# Substitutions in a nanobody designed against bacterial spermidine synthase

The starting design was a 121-residue nanobody modelled against bacterial spermidine synthase, with all three complementarity-determining regions (CDRs) touching the target. All interfaces were computer-generated, and the effects on binding were predicted from them rather than measured.

Target sequence: MKKSFDHVLTESGFTILNFMEHFFQPQGYTAIWLLGESHFALHTFPEENKTYIELSSCNEQMYDLFIKLIKLPVLKES

Starting nanobody: QVQLVESGGALVQPGGSLRLSCAASGFSVWLFDMRWYRQAPGKEREWVAGIDAIFGGTSYEDSVEGRFTISRDDARNTVYLQMNSLKPEDTAVYYCAALGPIIRGIQYEYWGQGTQVTVSS

Here is the predicted structure of the unmutated complex.
Amino acid sequence: MKKSFDHVLTESGFTILNFMEHFFQPQGYTAIWLLGESHFALHTFPEENKTYIELSSCNEQMYDLFIKLIKLPVLKES
Amino acid sequence: QVQLVESGGALVQPGGSLRLSCAASGFSVWLFDMRWYRQAPGKEREWVAGIDAIFGGTSYEDSVEGRFTISRDDARNTVYLQMNSLKPEDTAVYYCAALGPIIRGIQYEYWGQGTQVTVSS
């Protein structure tokens, strides 16, 4: 998991400065990558069958490349 | 561009086994909550099994637990449902569904067209 996101973040042009994670009891996981000018966060809620991701970025080109590299459908305009 | 294609549905005798496949394109299955649903004639669609995004935790509806196994092959971008000890009440159209991670308040949901499983003597 971490290795896959490390690769995609770096390939998108982000510089990874630090990484923090926590496994909750009885379940659930949170991870945060501190990036040069932003962060990437992952939150899982197995009890609700939901996964949240967040990538803050002032650079839309790097954001769009990240979204493409993880093979999510790209939304045009919010 | 997003597509889910189920296959493997067949006619089988009670006590038999089948493996269903759900081949995905346009997204990565390991990033999605992947689920199997089924719908029998005259009944509502019901959840059967799921495999969670990322860490792959599995869950099952009570009536299939111990008989069915969901699994994921990330290299083939495919999800499977191994169905053992099949019973006539397992007869249904089986659907694969994918629920994406939530980003900027949006979650994508995709469905396959289904594959027919019939269990009868």

Numbering is sequential along each chain and follows no antibody scheme. In CDR1, Trp30, Leu31 and Phe32 together covered target Ser4, Phe5, Ile70 and Leu72, while Ile54 and Phe55 of CDR2 reached target Met1, Phe5 and Tyr29. CDR3 lay along a strand, with Ile102 forming backbone hydrogen bonds to target Thr51 and Ile53. Each candidate was made from, and compared with, the best design so far, termed the current lead.

1. Y108I replaced a CDR3 tyrosine that rested against target Leu75. The candidate ranked about level with the starting design, which remained the current lead. Ile108 only grazed target Pro73, suggesting that the ring's contact contributed little at this stage.

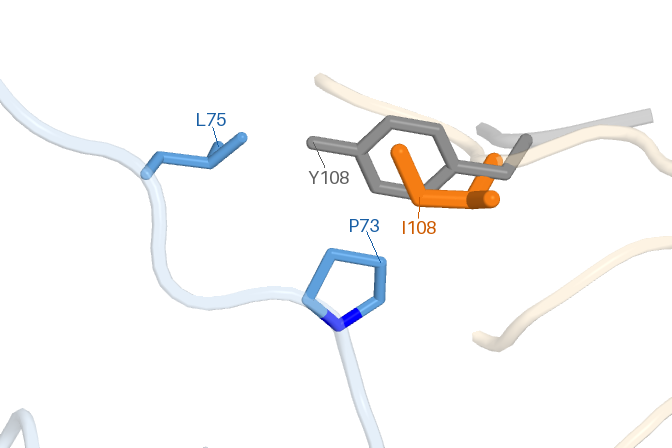
Y108I beside target Pro73 and Leu75, with the old side chain in gray, the new one in orange and target residues in blue. In every panel, a dashed line is a polar contact in that particular model; only those that persist from model to model count as bonds in the text.

2. Q107E put a negative charge on a CDR3 position that had no stable target contact. It was predicted to improve binding and was carried forward. Glu107 formed a salt bridge with target Lys50, the likely source of the gain, although binder Ser28 also acquired a backbone hydrogen bond to target Lys71.

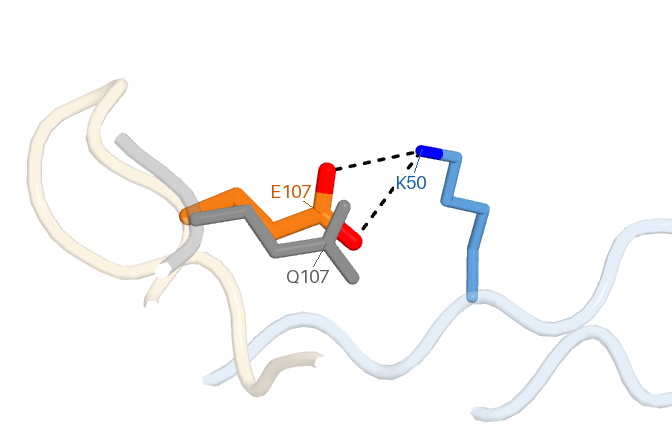
Q107E beside target Lys50.

3. D52A removed a CDR2 carboxylate that brushed target Pro46 and Asn49. The modelled interaction got weaker. Ala52 made no lasting contact, and binder Trp30 and Ile106 lost their packing against target Met1 and Leu75, respectively. The aspartate may have helped seat the nanobody.

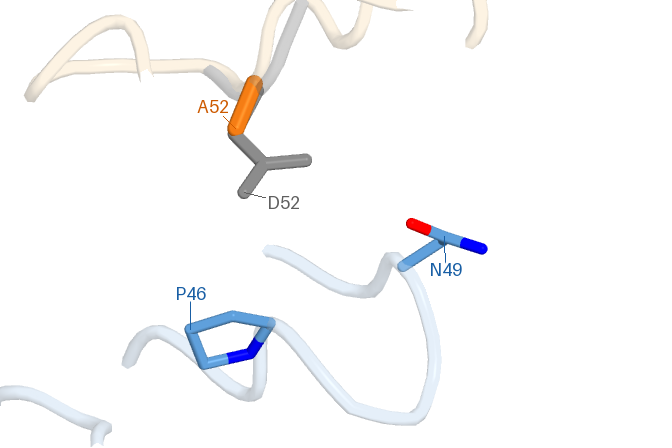
D52A near target Pro46 and Asn49.

4. I54F introduced an aromatic ring in CDR2, where isoleucine touched target Met1 and Leu42. This candidate ranked lower. Phe54 additionally reached target Phe5, Thr44 and Thr51, but binder Leu31 lost contact with target Phe5. The wider contacts did not readily explain the decline.

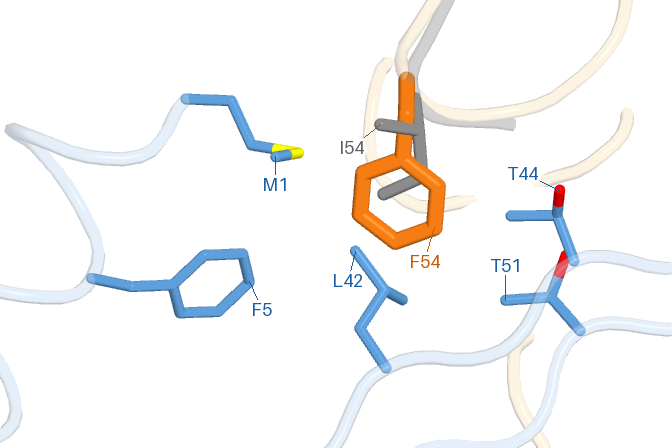
I54F among target Met1, Phe5, Leu42, Thr44 and Thr51.

5. I102Y enlarged the CDR3 residue that paired with the backbone of target Thr51 and Ile53 and lay against target Tyr52. Predicted binding was essentially unchanged, and the current lead stood. Tyr102 kept those contacts and added packing on target Lys50, perhaps offset by the loss of that lysine's salt bridge to binder Glu107.

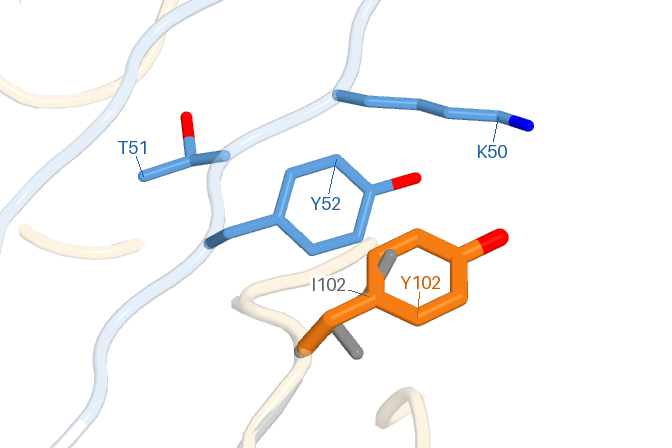
I102Y alongside target Lys50, Thr51 and Tyr52.

6. I54L moved the branch point of the CDR2 side chain touching target Met1 and Leu42. It underperformed in silico. Leu54 retained both partners, so the contacts offered no clear reason.

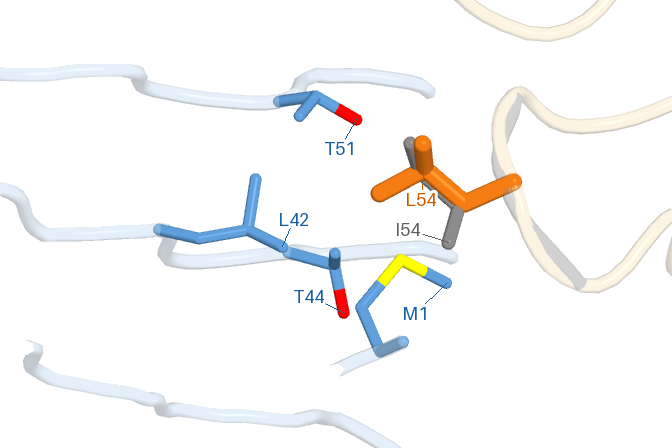
I54L with target Met1, Leu42, Thr44 and Thr51.

7. A53L added bulk at a CDR2 alanine that scarcely reached target Thr51. The substitution was predicted to impair binding. Leu53 packed against that threonine, but binder Ser28, Leu31 and Arg35 each lost a contact, as though accommodating the leucine had displaced CDR1.

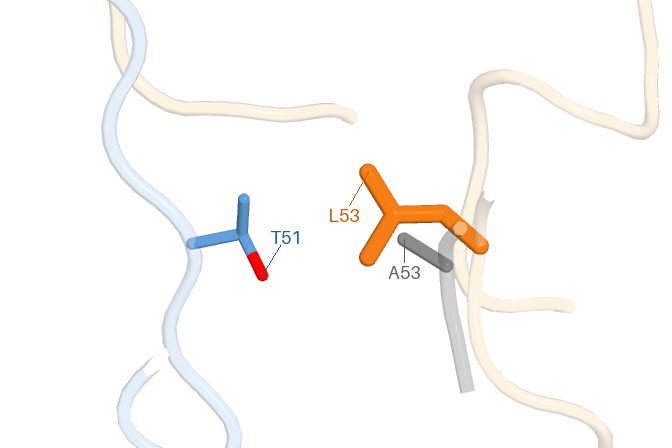
A53L next to target Thr51.

8. S28T added a methyl group to the CDR1 serine whose backbone bonded to that of target Lys71. The candidate ranked below the current lead. Thr28 lost the bond and only skimmed target Ile70 and Lys71, possibly because branching near the backbone altered the loop's shape.

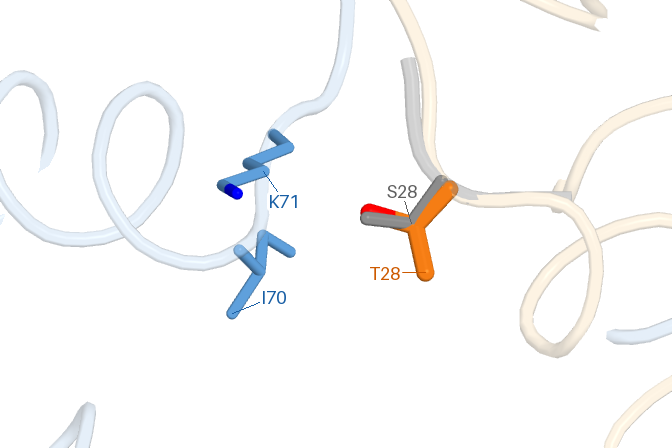
S28T near target Ile70 and Lys71.

9. D52E/I102A lengthened the CDR2 aspartate bordering target Pro46 and Asn49 and shortened the CDR3 isoleucine lying along target Thr51, Tyr52 and Ile53. Together they weakened the modelled interaction. Glu52 packed on target Pro46 and Ala102 kept the strand contacts, but binder Trp30 and Ile54 lost some packing. Neither substitution could be blamed individually.

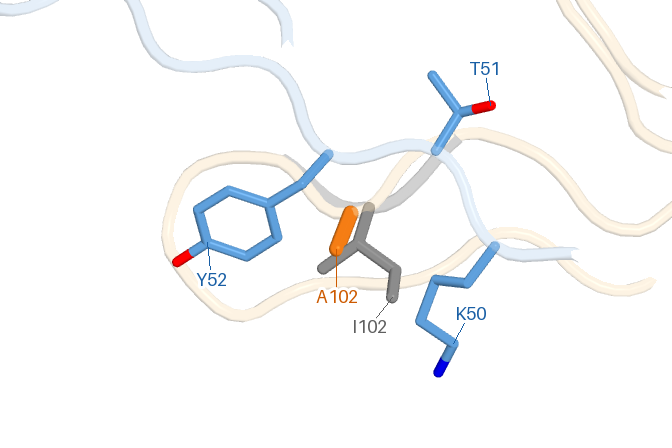
The I102A substitution with target Lys50, Thr51 and Tyr52.

10. D33H/I54F changed a CDR1 aspartate in marginal contact with target Asn49, Lys50 and Thr51, along with the CDR2 isoleucine on target Met1 and Leu42. The pair outperformed the current lead in silico and replaced it. His33 packed against target Pro46, Asn49 and Lys50 and hydrogen-bonded to target Thr51 and the Lys50 backbone. Phe54 made the same contacts as in candidate 4, and binder Arg35 bonded to target Asn49 and the Pro46 backbone. Since I54F alone had ranked lower, histidine appeared to make the difference, probably because its ring can both pack and hydrogen-bond. Whether it needed Phe54 was not tested.

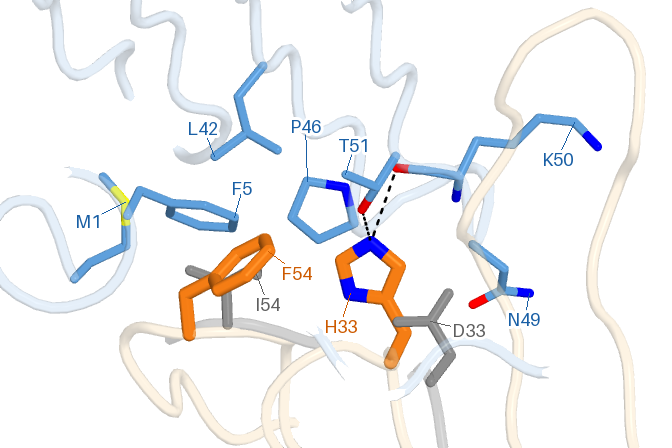
D33H/I54F with target Met1, Phe5, Leu42, Pro46, Asn49, Lys50 and Thr51.

11. F27V exchanged a CDR1 ring resting on target Pro73 for a smaller side chain. The candidate ranked higher and became the current lead. Val27 made only glancing contact with target Lys71 and Pro73, while binder Arg104 gained a hydrogen bond to the backbone of target Ser57. Removing bulk may have let the loops settle differently.

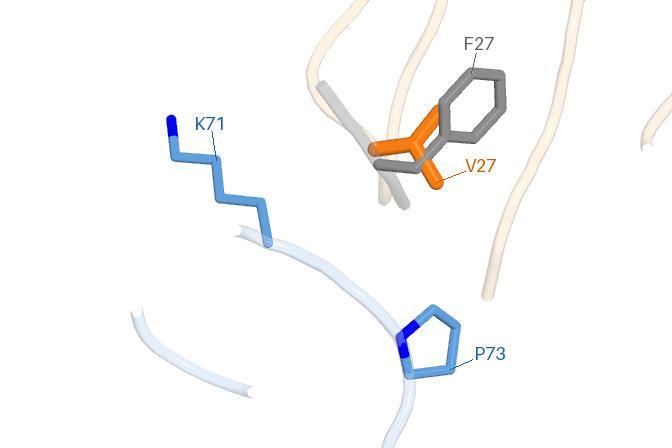
F27V near target Lys71 and Pro73.

12. R35L placed a nonpolar residue in CDR1 where arginine hydrogen-bonded to target Asn49 and the Pro46 backbone. The modelled interaction became far weaker. Leu35 touched target Asn49 but could supply neither bond, and binder Gly100 lost its backbone bonds to target Asn49 and Thr51. Arginine thus seemed to support a wider polar network.

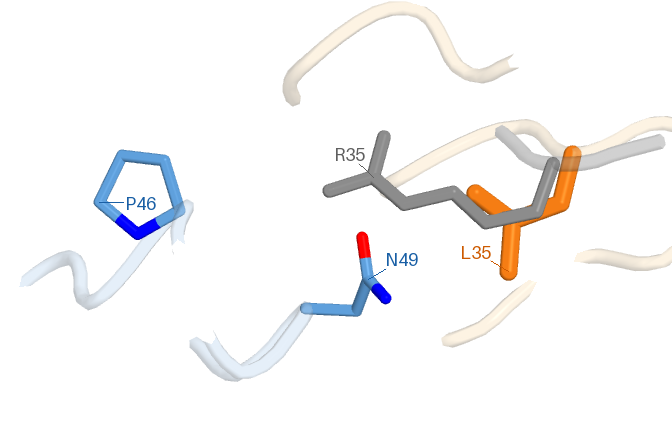
R35L beside target Pro46 and Asn49.

13. Y108P replaced the CDR3 tyrosine, which by now lay against target Leu72, Pro73 and Leu75 and bonded to the Pro73 backbone. It ranked far lower, and the nanobody could not be placed reliably on the target. Besides removing the aromatic ring, proline restricts the backbone and may have distorted CDR3.

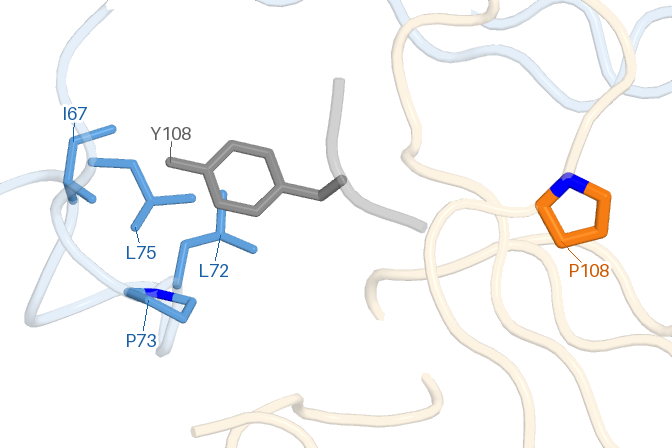
Y108P overlaid on the current lead's pose, with target Ile67, Leu72, Pro73 and Leu75.

14. L99I/G100A altered two CDR3 neighbours, a leucine touching target Asn49 and a glycine paired with the backbone of target Asn49 and Thr51. The combination was predicted to impair binding severely. Ile99 had no persistent contact, and Ala100 lost the pairing and merely brushed target Leu72. Either substitution could have disturbed the loop's approach to the strand.

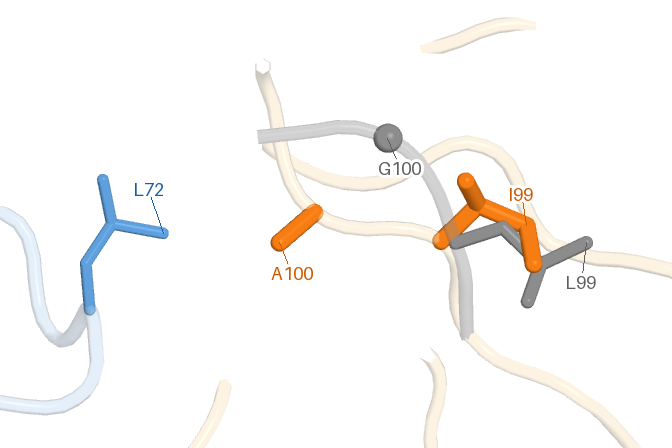
L99I/G100A near target Leu72, with the current lead overlaid on the candidate's pose.

15. G100R gave a long, charged side chain to the same glycine, which bonded to target Asn49 and Thr51. It underperformed by a wide margin in silico, and no dependable binding pose emerged. Close backbone pairing probably left little room for a side chain, a reading also consistent with candidate 14.

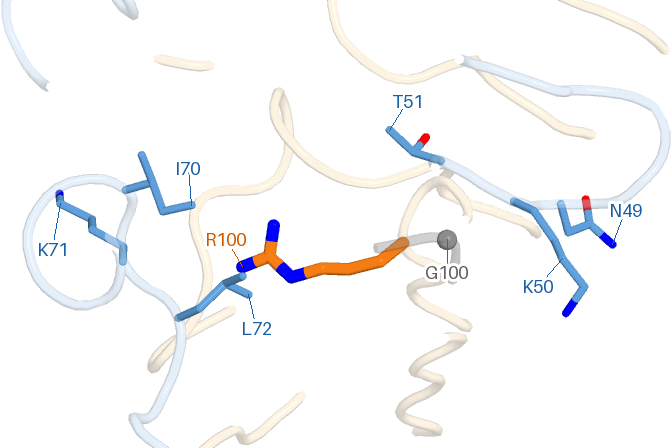
G100R overlaid on the current lead's pose, with target Asn49, Lys50, Thr51, Ile70, Lys71 and Leu72.

16. I103Y replaced a CDR3 isoleucine nestled against target Ile53, Tyr63 and Ile67. The candidate ranked much lower. Tyr103 hydrogen-bonded to target Tyr63 and still touched target Ile53 but no longer Ile67, and binder Arg104 lost its bond to target Ser57. This hydrophobic site between strand and helix appeared to suit a compact aliphatic group better than a polar ring.

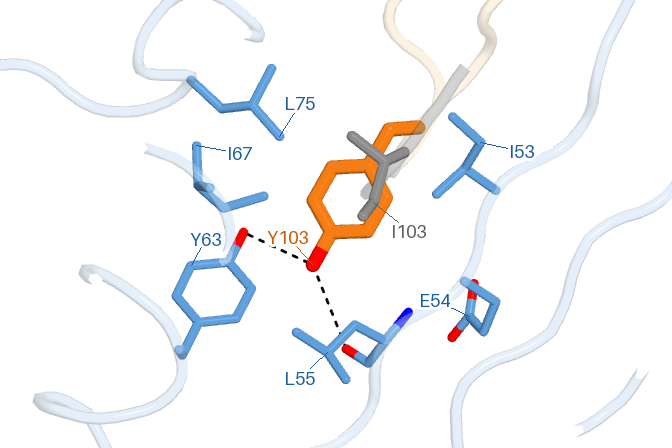
I103Y among target Ile53, Glu54, Leu55, Tyr63, Ile67 and Leu75.

The best design overall was candidate 11, which carried F27V/D33H/I54F/Q107E and ranked far above the start, with a confidently predicted interface.

Final nanobody: QVQLVESGGALVQPGGSLRLSCAASGVSVWLFHMRWYRQAPGKEREWVAGIDAFFGGTSYEDSVEGRFTISRDDARNTVYLQMNSLKPEDTAVYYCAALGPIIRGIEYEYWGQGTQVTVSS

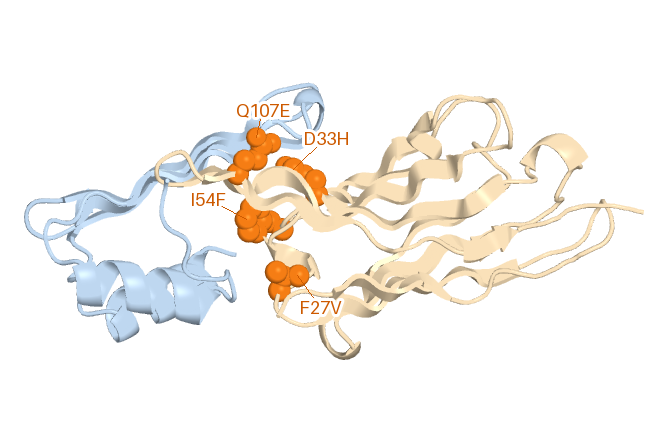
The final complex, with the target in pale blue, the nanobody in pale orange and the F27V/D33H/I54F/Q107E side chains as orange spheres.

For this target, the predictions favored a binder whose CDR3 backbone paired with the strand from target Asn49 to Ile53, using glycine at binder position 100 and a more tolerant position 102. Around that strand they favored polar partners: His33 for packing and hydrogen bonds, Arg35 as a donor to target Pro46 and Asn49, and acidic Glu107 opposite target Lys50.

Hydrophobic contacts completed the modelled interface, with binder Trp30, Phe54 and Phe55 around target Met1, aliphatic Ile103 against target Ile53 and Ile67, and Tyr108 on the loop around target Pro73. At binder position 27, the smaller valine was preferred to phenylalanine. The predictions argued against added bulk at binder positions 28, 53, 100 and 103, alanine at 52, leucine at 35 or 54, and proline at 108. Extra local contact often failed to help when established hydrogen bonds or a salt bridge were lost elsewhere.